# Reading a minibinder's interface with a Brachyspira SCP domain-containing protein

The surface this binder covers on its target, an SCP domain-containing protein from Brachyspira, takes in a strand, the neighbouring helices and loops, and the tail of the chain. The 69-residue minibinder meets it with two helices and a long N-terminal loop. Every structure and outcome discussed here comes from computational prediction, with nothing measured.

Target sequence: MKNYILIFLLLVIISCNNTATNPSNDNTSNTDSNNNSISADAQEVFGLVNQERIKAGLTEYKLDAKLCEAANQRAKEIVDKYDHVRPDGREWDTVLDEYGFNSKAYIRGENIVAMRESASSAMNAWMNSQGHKDNILADYYTTIGIGVYEYNGSKYWVQIFLSDSFI

Starting binder: MSSLDSAKDDGDTLPGKIMRAYKRSFALRRKLLRELSSPEQEAARKAIEAALMEEIAIVRAIMKELAKQ

This is the structural model for those sequences.
């Protein structure tokens, strides 16, 4: 029968011990930071995210330019469908495979918010939602990509979070 | 808060909470497994990591189905 369900629940309980031993490295930005695909708005969100992480005693996320490209695609898509399901019915994380990530090799997450005028407003919306805040303050991601798309005077914002690759 | 102010979030549902707890557990186990560095331990580490990759794929699929209901 389903011994995996019992084992699964026990393993979840064990993980409630939150011991972070991440080494402190100077990984404040990806070397691709001079890529013009990373907008000023995305850079501002990145700064605000790492401000919150530093305040919480966490290692800063790294910004990845290719992941920002994937996030930009999602920001464009949420204009049409404000959901983690893409307009064509696929799950949001299939965008990763389109941008050179093997999506199955990562712990991964997405935050979205529509129609916010500024990085600060988008961040406030996310930080006032427990699930979005948990992604921003997680101890199991290392890398963030940030997308912004402007449509009819409104901005649409996406964060994509990745762990280190398992492969 | 208006509907436009609510950001999309699976995390407040029970399947979302379970998946988040599982992600934390997986990350801790993987971090500890990387301390297995001798040649004898490397084979065991790789076998366990392969099992964890299979496990997280199954859990993710189940949580996605639960979130639809």
């Amino acid at each position: 029968m389903k011994n995996y369900i019992l084992i699964f629940l026990l393993l979840v309980i064990i993980s409630c011990n939150n011991t972070a031993t991440n080494p402190s490295n100077d990984n404040t930005s990806n070397t691709d930071s001079n890529n013009n695909s990373i907008s000023a708005d995305a850079q501002e969100v990145f700064g605000l995210v790492n401000q919150e992480r530093i305040k919480a005693g966490l290692t800063e996320y790294k910004l990845d330019a290719k992941l920002c490209e994937a996030a930009n695609q999602r920001a464009k898509e949420i204009v049409d469908k404000y959901d983690h399901v893409r307009p064509d019915g696929r799950e949001w994380d299939t965008v990763l495979d389109e941008y050179g990530f093997n999506s199955k090799a990562y712990i991964r997450g997405e935050n979205i918010v529509a129609m916010r005028e500024s990085a600060s407003s988008a961040m406030n919306a996310w930080m006032n939602s427990q699930g979005h805040k948990d992604n921003i303050l997680a101890d199991y991601y290392t890398t963030i990509g940030i997308g912004v798309y402007e449509y009819n005077g409104s901005k649409y914002w996406v964060q994509i979070f990745l762990s280190d690759s398992f492969i | 808060m208006s509907s436009l102010d609510s950001a999309k979030d699976d995390g407040d549902t029970l399947p979302g909470k379970i998946m988040r707890a599982y992600k934390r557990s997986f990350a801790l186990r993987r971090k500890l497994l990387r301390e297995l560095s001798s040649p004898e331990q490397e084979a065991a580490r790789k076998a366990i990591e392969a099992a964890l990759m299979e496990e997280i794929a199954i859990v993710r699929a189940i949580m996605k189905e639960l979130a639809k209901q």

Each trial alters the current lead, initially this starting binder, and is compared with it.

## Trial 1: A57N

Ala57, on the binder's second helix, has no steady contact with the target. Introducing A57N increases the predicted affinity, and the variant becomes the current lead.

Asn57 rests against target Lys104 and hydrogen-bonds to its backbone and to target Arg108. As the pose shifts, binder Met53 picks up target Ala105 and Tyr106, and binder Arg60 bonds to the Arg108 backbone. The amide probably helps by reaching polar partners that a methyl group cannot engage.

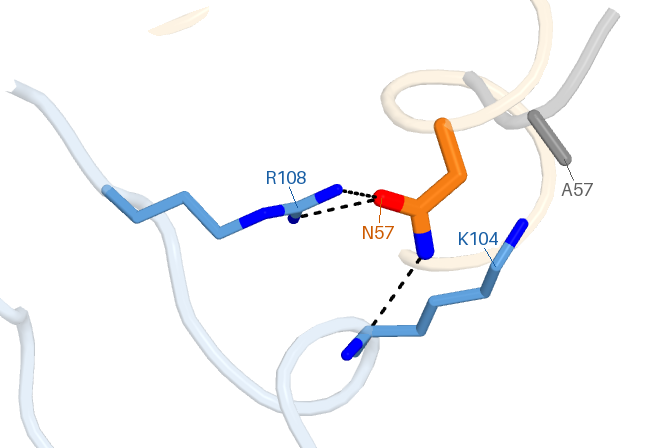
A57N, with the old side chain in gray, the new one in orange, and target Lys104 and Arg108 in blue. In every panel, a dashed line is a polar contact in that particular model; only those that persist from model to model count as bonds in the text.

## Trial 2: M53L

Binder Met53, one turn earlier, lies against target Lys104, Ala105, Tyr106 and Phe166. Modelled against the target, M53L shows a loss in affinity and is dropped.

Leucine keeps only Ala105 and Phe166. Methionine's longer, unbranched chain seems better able to span this patch.

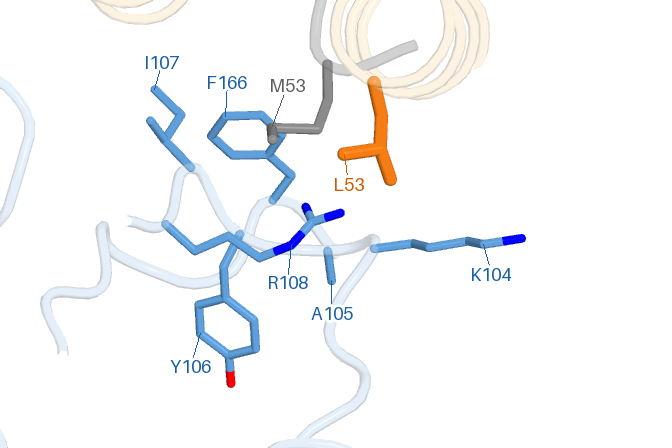
M53L beside target Lys104 through Arg108 and Phe166.

## Trial 3: E55L and L66V

On the binder's second helix, Glu55 just grazes target Phe8 and Val12, while Leu66 has no lasting contact. Together the replacements are predicted to leave binding far weaker, so neither is kept.

The variant cannot be placed reliably on the target. Such sparse original contacts do not explain the loss, and neither replacement can be blamed alone.

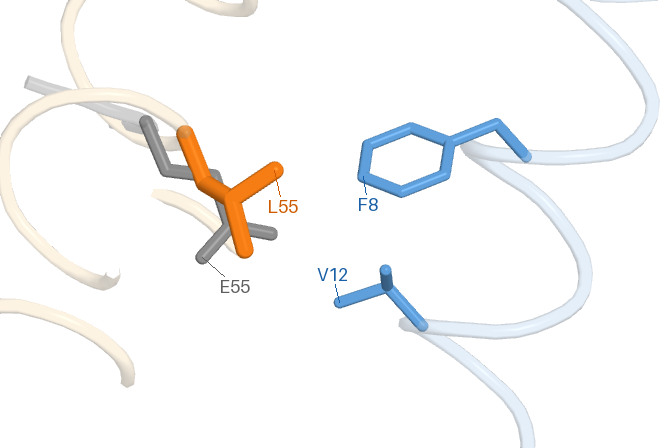
E55L near target Phe8 and Val12, with the variant laid onto the earlier design's pose.

## Trial 4: A27L

Ala27, on the binder's first helix, sits against target Tyr140. If A27L is made, the binder is expected to bind worse, so alanine stays.

Leu27 contacts target Asp139 instead, in a shifted pose. There is probably little room beside the tyrosine ring, and a carboxylate is a poor substitute partner for a hydrocarbon side chain.

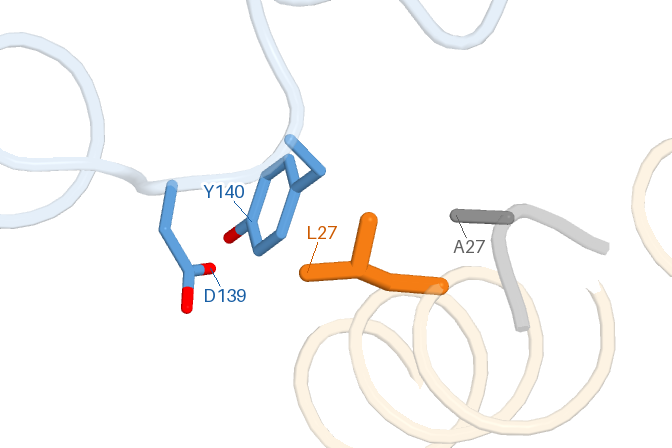
A27L with target Asp139 and Tyr140.

## Trial 5: I62Y

Binder Ile62, on the second helix, has no consistent partner on the target. Introducing I62Y leaves the computed affinity about the same, and the current lead stands.

The pose moves, but the tyrosine only brushes target Asn3, apparently too little contact for the added ring to matter.

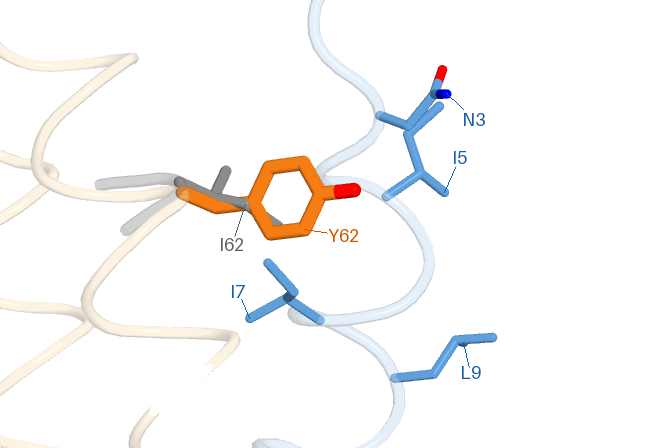
I62Y with target Asn3, Ile5, Ile7 and Leu9.

## Trial 6: G11L

Gly11, in the binder's N-terminal loop, lightly touches target Gly131. The G11L variant shows a predicted loss in affinity and is set aside.

Leu11 settles against target Gly131 and His132, and binder Leu4 reaches target Tyr82, but binder Asp9 loses its own packing against Gly131 and His132. The leucine may simply displace a useful neighbour while restricting a backbone that glycine leaves flexible.

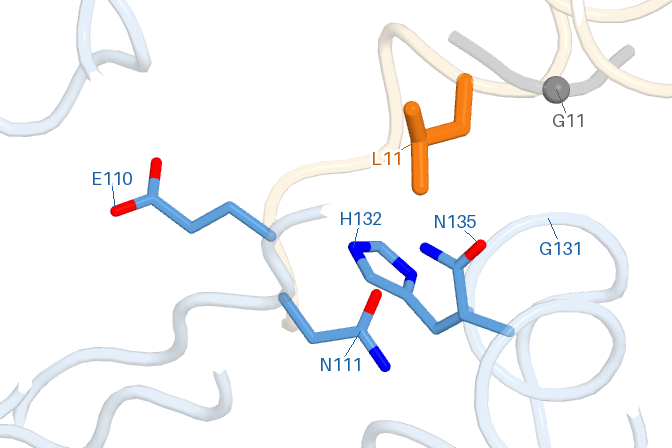
G11L among target Glu110, Asn111, Gly131, His132 and Asn135.

## Trial 7: K23E and K64R

Binder Lys23, on the first helix, lies against target Ile107 and Tyr140 and hydrogen-bonds to Tyr141 and the Arg108 backbone. Binder Lys64, on the second, forms a salt bridge with target Glu91. The pair of replacements leaves the binder binding far less tightly in the prediction, and both lysines stay.

No dependable pose emerges. I suspect K23E, since glutamate reverses the charge and cannot donate lysine's hydrogen bonds, whereas K64R is conservative. This trial does not separate them, however.

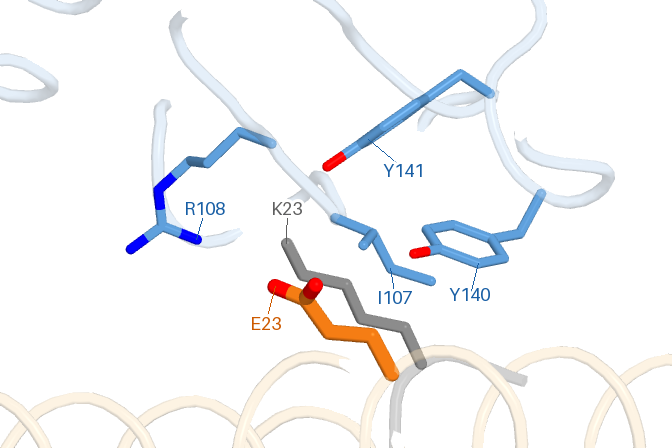
K23E with target Ile107, Arg108, Tyr140 and Tyr141.

## Trial 8: I62K

Binder Ile62, still without a steady target contact, now gives way to a charged residue. With I62K, the binder is expected to bind about equally well, and isoleucine is retained.

The lysine finds no lasting partner either. That both a ring and a charge are tolerated suggests this position lies outside the working interface.

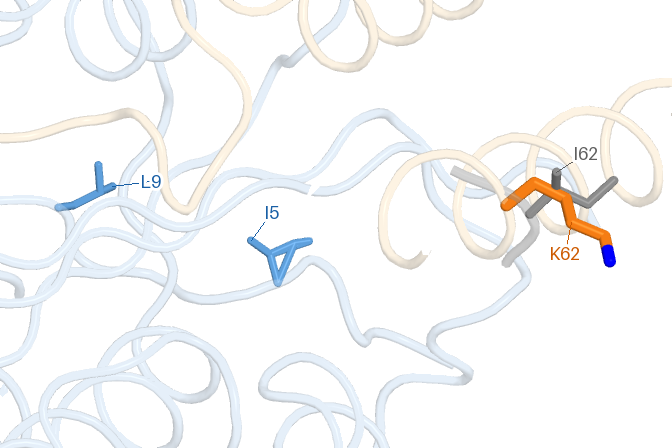
I62K with target Ile5 and Leu9.

## Trial 9: D5F

Asp5, in the binder's N-terminal loop, skims target Val113 and Ala114. Introducing D5F leaves the predicted affinity essentially unchanged, and it is not carried forward.

Phe5 lies against target Tyr82, Ala114 and Met115, with a backbone hydrogen bond to Arg116. Binder Ala7 also reaches target Ala125, and binder Arg24 forms a salt bridge with target Asp134. The contacts do not explain why these additions bring no gain.

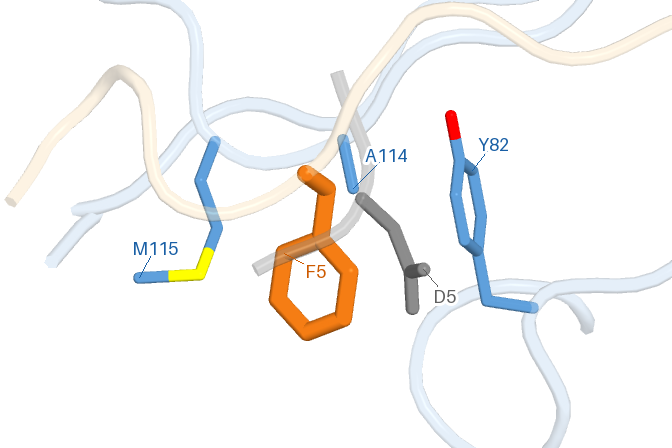
D5F beside target Tyr82, Ala114 and Met115.

## Trial 10: N57H

Binder Asn57 touches target Lys104 and hydrogen-bonds to its backbone and to target Arg108. Modelled against the target, N57H gives a loss in affinity, so asparagine remains.

Histidine preserves both Lys104 interactions but misses Arg108, and binder Arg60 loses its bond to the Arg108 backbone. Since alanine also lacks these links, asparagine's advantage plausibly lies in bridging the two target residues.

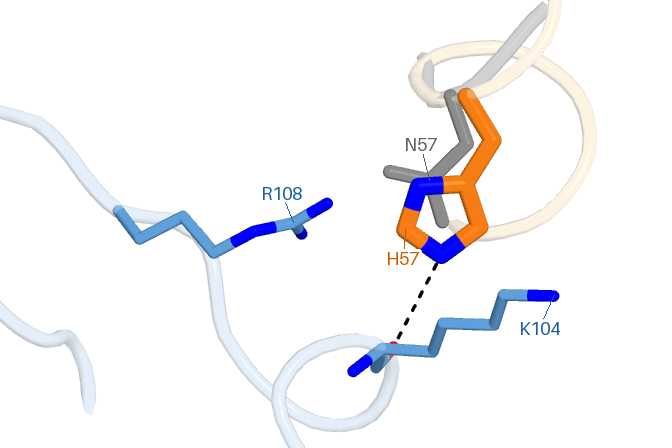
N57H near target Lys104 and Arg108, with the old binder laid onto the new pose.

## Trial 11: K23V

Binder Lys23 runs along target Ile107 and Tyr140, bonding to Tyr141 and the Arg108 backbone. K23V is predicted to leave the binder holding the target far less tightly, and is discarded.

The complex has no trustworthy pose. Valine is short, has no amino group and suits a helix less well. This single replacement shows that the position matters, probably through lysine's combination of reach and hydrogen-bond donation, which glutamate also lacks.

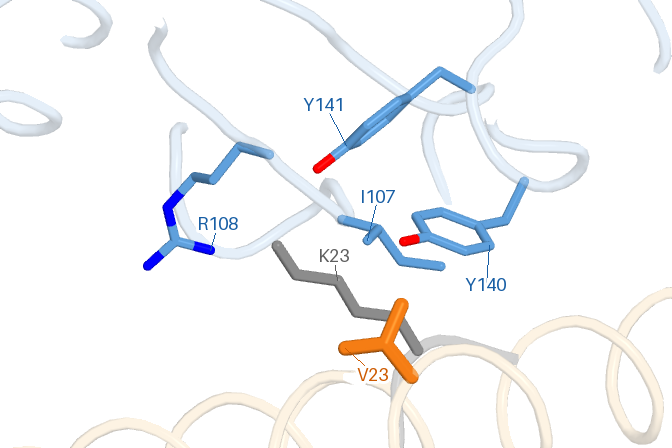
K23V with target Ile107, Arg108, Tyr140 and Tyr141.

## Trial 12: F26L

Phe26, on the binder's first helix, contacts target Ile107 and Phe166. If F26L is made, the binder is expected to bind better, and this variant becomes the current lead.

Leucine keeps both partners. In the adjusted pose, binder Ile56 gains target Phe166, while binder Met53 lets go of target Tyr106. The smaller side chain may let both helices fit more comfortably around Phe166.

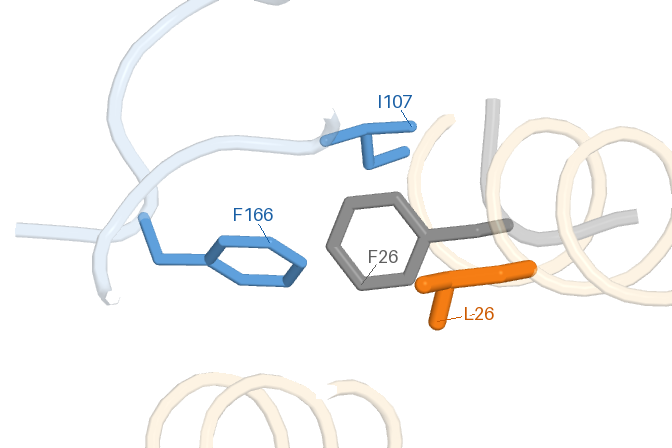
F26L against target Ile107 and Phe166.

## Trial 13: R30M and K31I

On the binder's first helix, Arg30 leans on target Phe166 and hydrogen-bonds to the backbone of Asp164 and Ser165. Its neighbour Lys31 has no steady contact. Introducing both replacements sharply decreases the predicted affinity, and neither is kept.

Met30 retains Phe166 but loses the hydrogen bonds, and Ile31 finds no partner. Binder Lys8 gains target Asp83, but binder Ile56 leaves Phe166 and binder Arg60 loses its bond to the target's Arg108 backbone. Releasing the target's tail is a likely cause, though K31I may contribute.

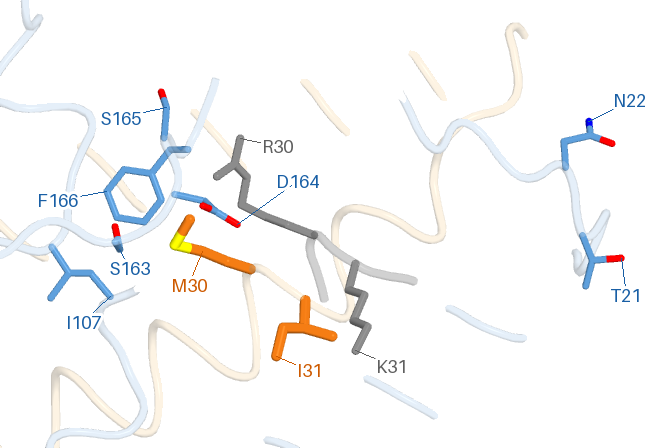
R30M and K31I with target Thr21, Asn22, Ile107 and Ser163 through Phe166.

## Trial 14: K8L and I56Y

Binder Lys8, in the N-terminal loop, touches target Ile112 and makes a backbone hydrogen bond to His132. Binder Ile56, on the second helix, contacts target Ile107 and Phe166. The double variant shows a computed gain in affinity and becomes the current lead.

Leu8 has no steady contact. Tyr56 keeps Ile107, leaves Phe166 and bonds to the target's Arg108 backbone as binder Arg60 lets go of it. Binder Asp9, Asp12 and Met53 gain target Asn135, Gln130 and Tyr106, respectively. Tyrosine's pairing of a ring with a hydroxyl is an attractive explanation, but the rearranged loop could matter too.

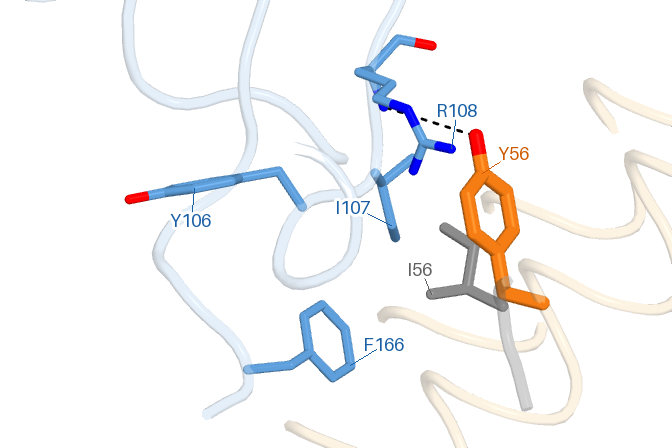
I56Y with target Tyr106, Ile107, Arg108 and Phe166.

## Trial 15: Q41M

Gln41, in the loop between the binder's helices, rests against target Tyr4. Q41M is predicted to leave the binder binding more tightly, and is carried forward.

Met41 itself makes no lasting target contact. The pose shifts so that binder Leu52 and Tyr56 meet target Phe166, and binder Met53 trades target Tyr106 for Ile167, while binder Asp12 leaves target Gln130. The benefit looks indirect, perhaps through better seating of the second helix against the target's tail.

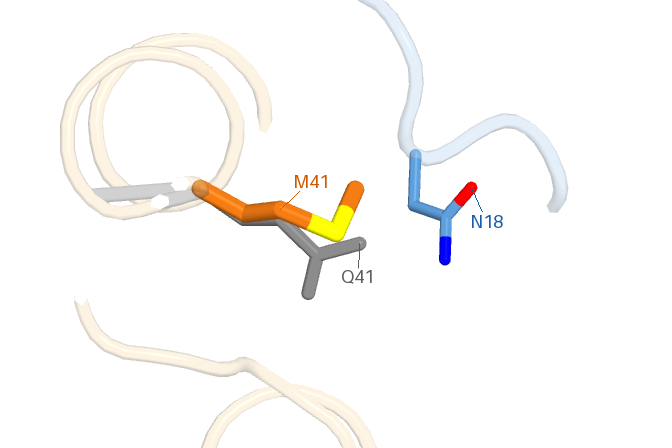
Q41M and target Asn18, with the old binder laid onto the new pose.

## Trial 16: R30Y

Binder Arg30 still contacts target Phe166 and bonds to the backbone of Asp164 and Ser165. If R30Y is made, the binder is expected to bind worse, so arginine stays.

Tyr30 keeps only the Phe166 contact. Binder Leu26, Leu52 and Tyr56 all lose that ring, although binder Arg34 reaches it and the contacts with target Gln130 and Tyr106 return. Like methionine, tyrosine supplies packing without arginine's hydrogen bonds, which probably hold the tail in place.

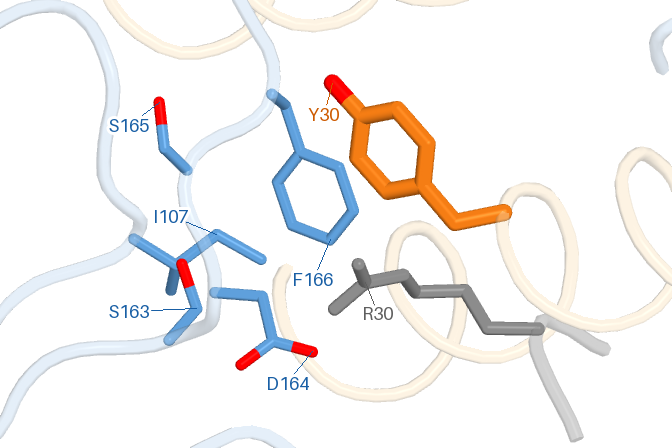
R30Y with target Ile107 and Ser163 through Phe166.

## The design with K8L, F26L, Q41M, I56Y and A57N

The best design overall comes from trial 15. Its predicted binding is far better than the starting binder's, and its interface is modelled with confidence.

Final binder: MSSLDSALDDGDTLPGKIMRAYKRSLALRRKLLRELSSPEMEAARKAIEAALMEEYNIVRAIMKELAKQ

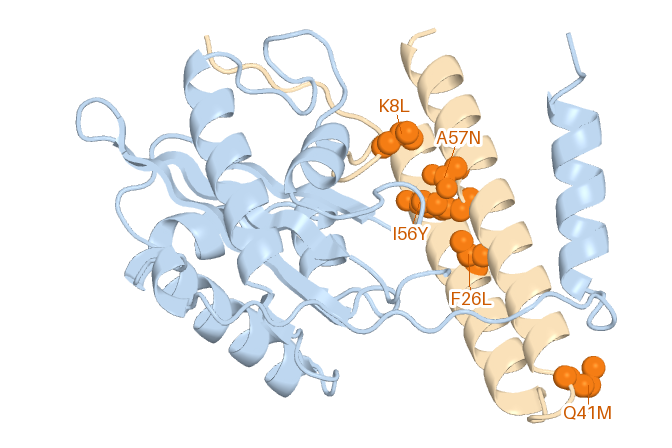
The whole final complex, with the target in pale blue, the binder in pale orange and side chains that differ from the start as orange spheres.

## What this target wants from a binder

The predictions favor hydrophobic packing around target Ile107 and Phe166, bordered by hydrogen bonds to exposed target backbone. On the binder's first helix, that means lysine at 23 for target Arg108 and Tyr141, leucine over phenylalanine at 26, a small residue at 27 against target Tyr140, and arginine at 30 for the tail.

On the second helix, they favor flexible methionine at 53 and asparagine at 57, bridging target Lys104 and Arg108. Tyrosine at 56 is supported only together with leucine at 8, and methionine at 41 seems to help indirectly.

Binder positions 5 and 62 offer no predicted gain from the replacements tried, even where contacts are added. The predictions argue against leucine's bulk at 11 or 27, against combining E55L with L66V, and above all against giving up the long, positively charged hydrogen-bond donors at 23 and 30.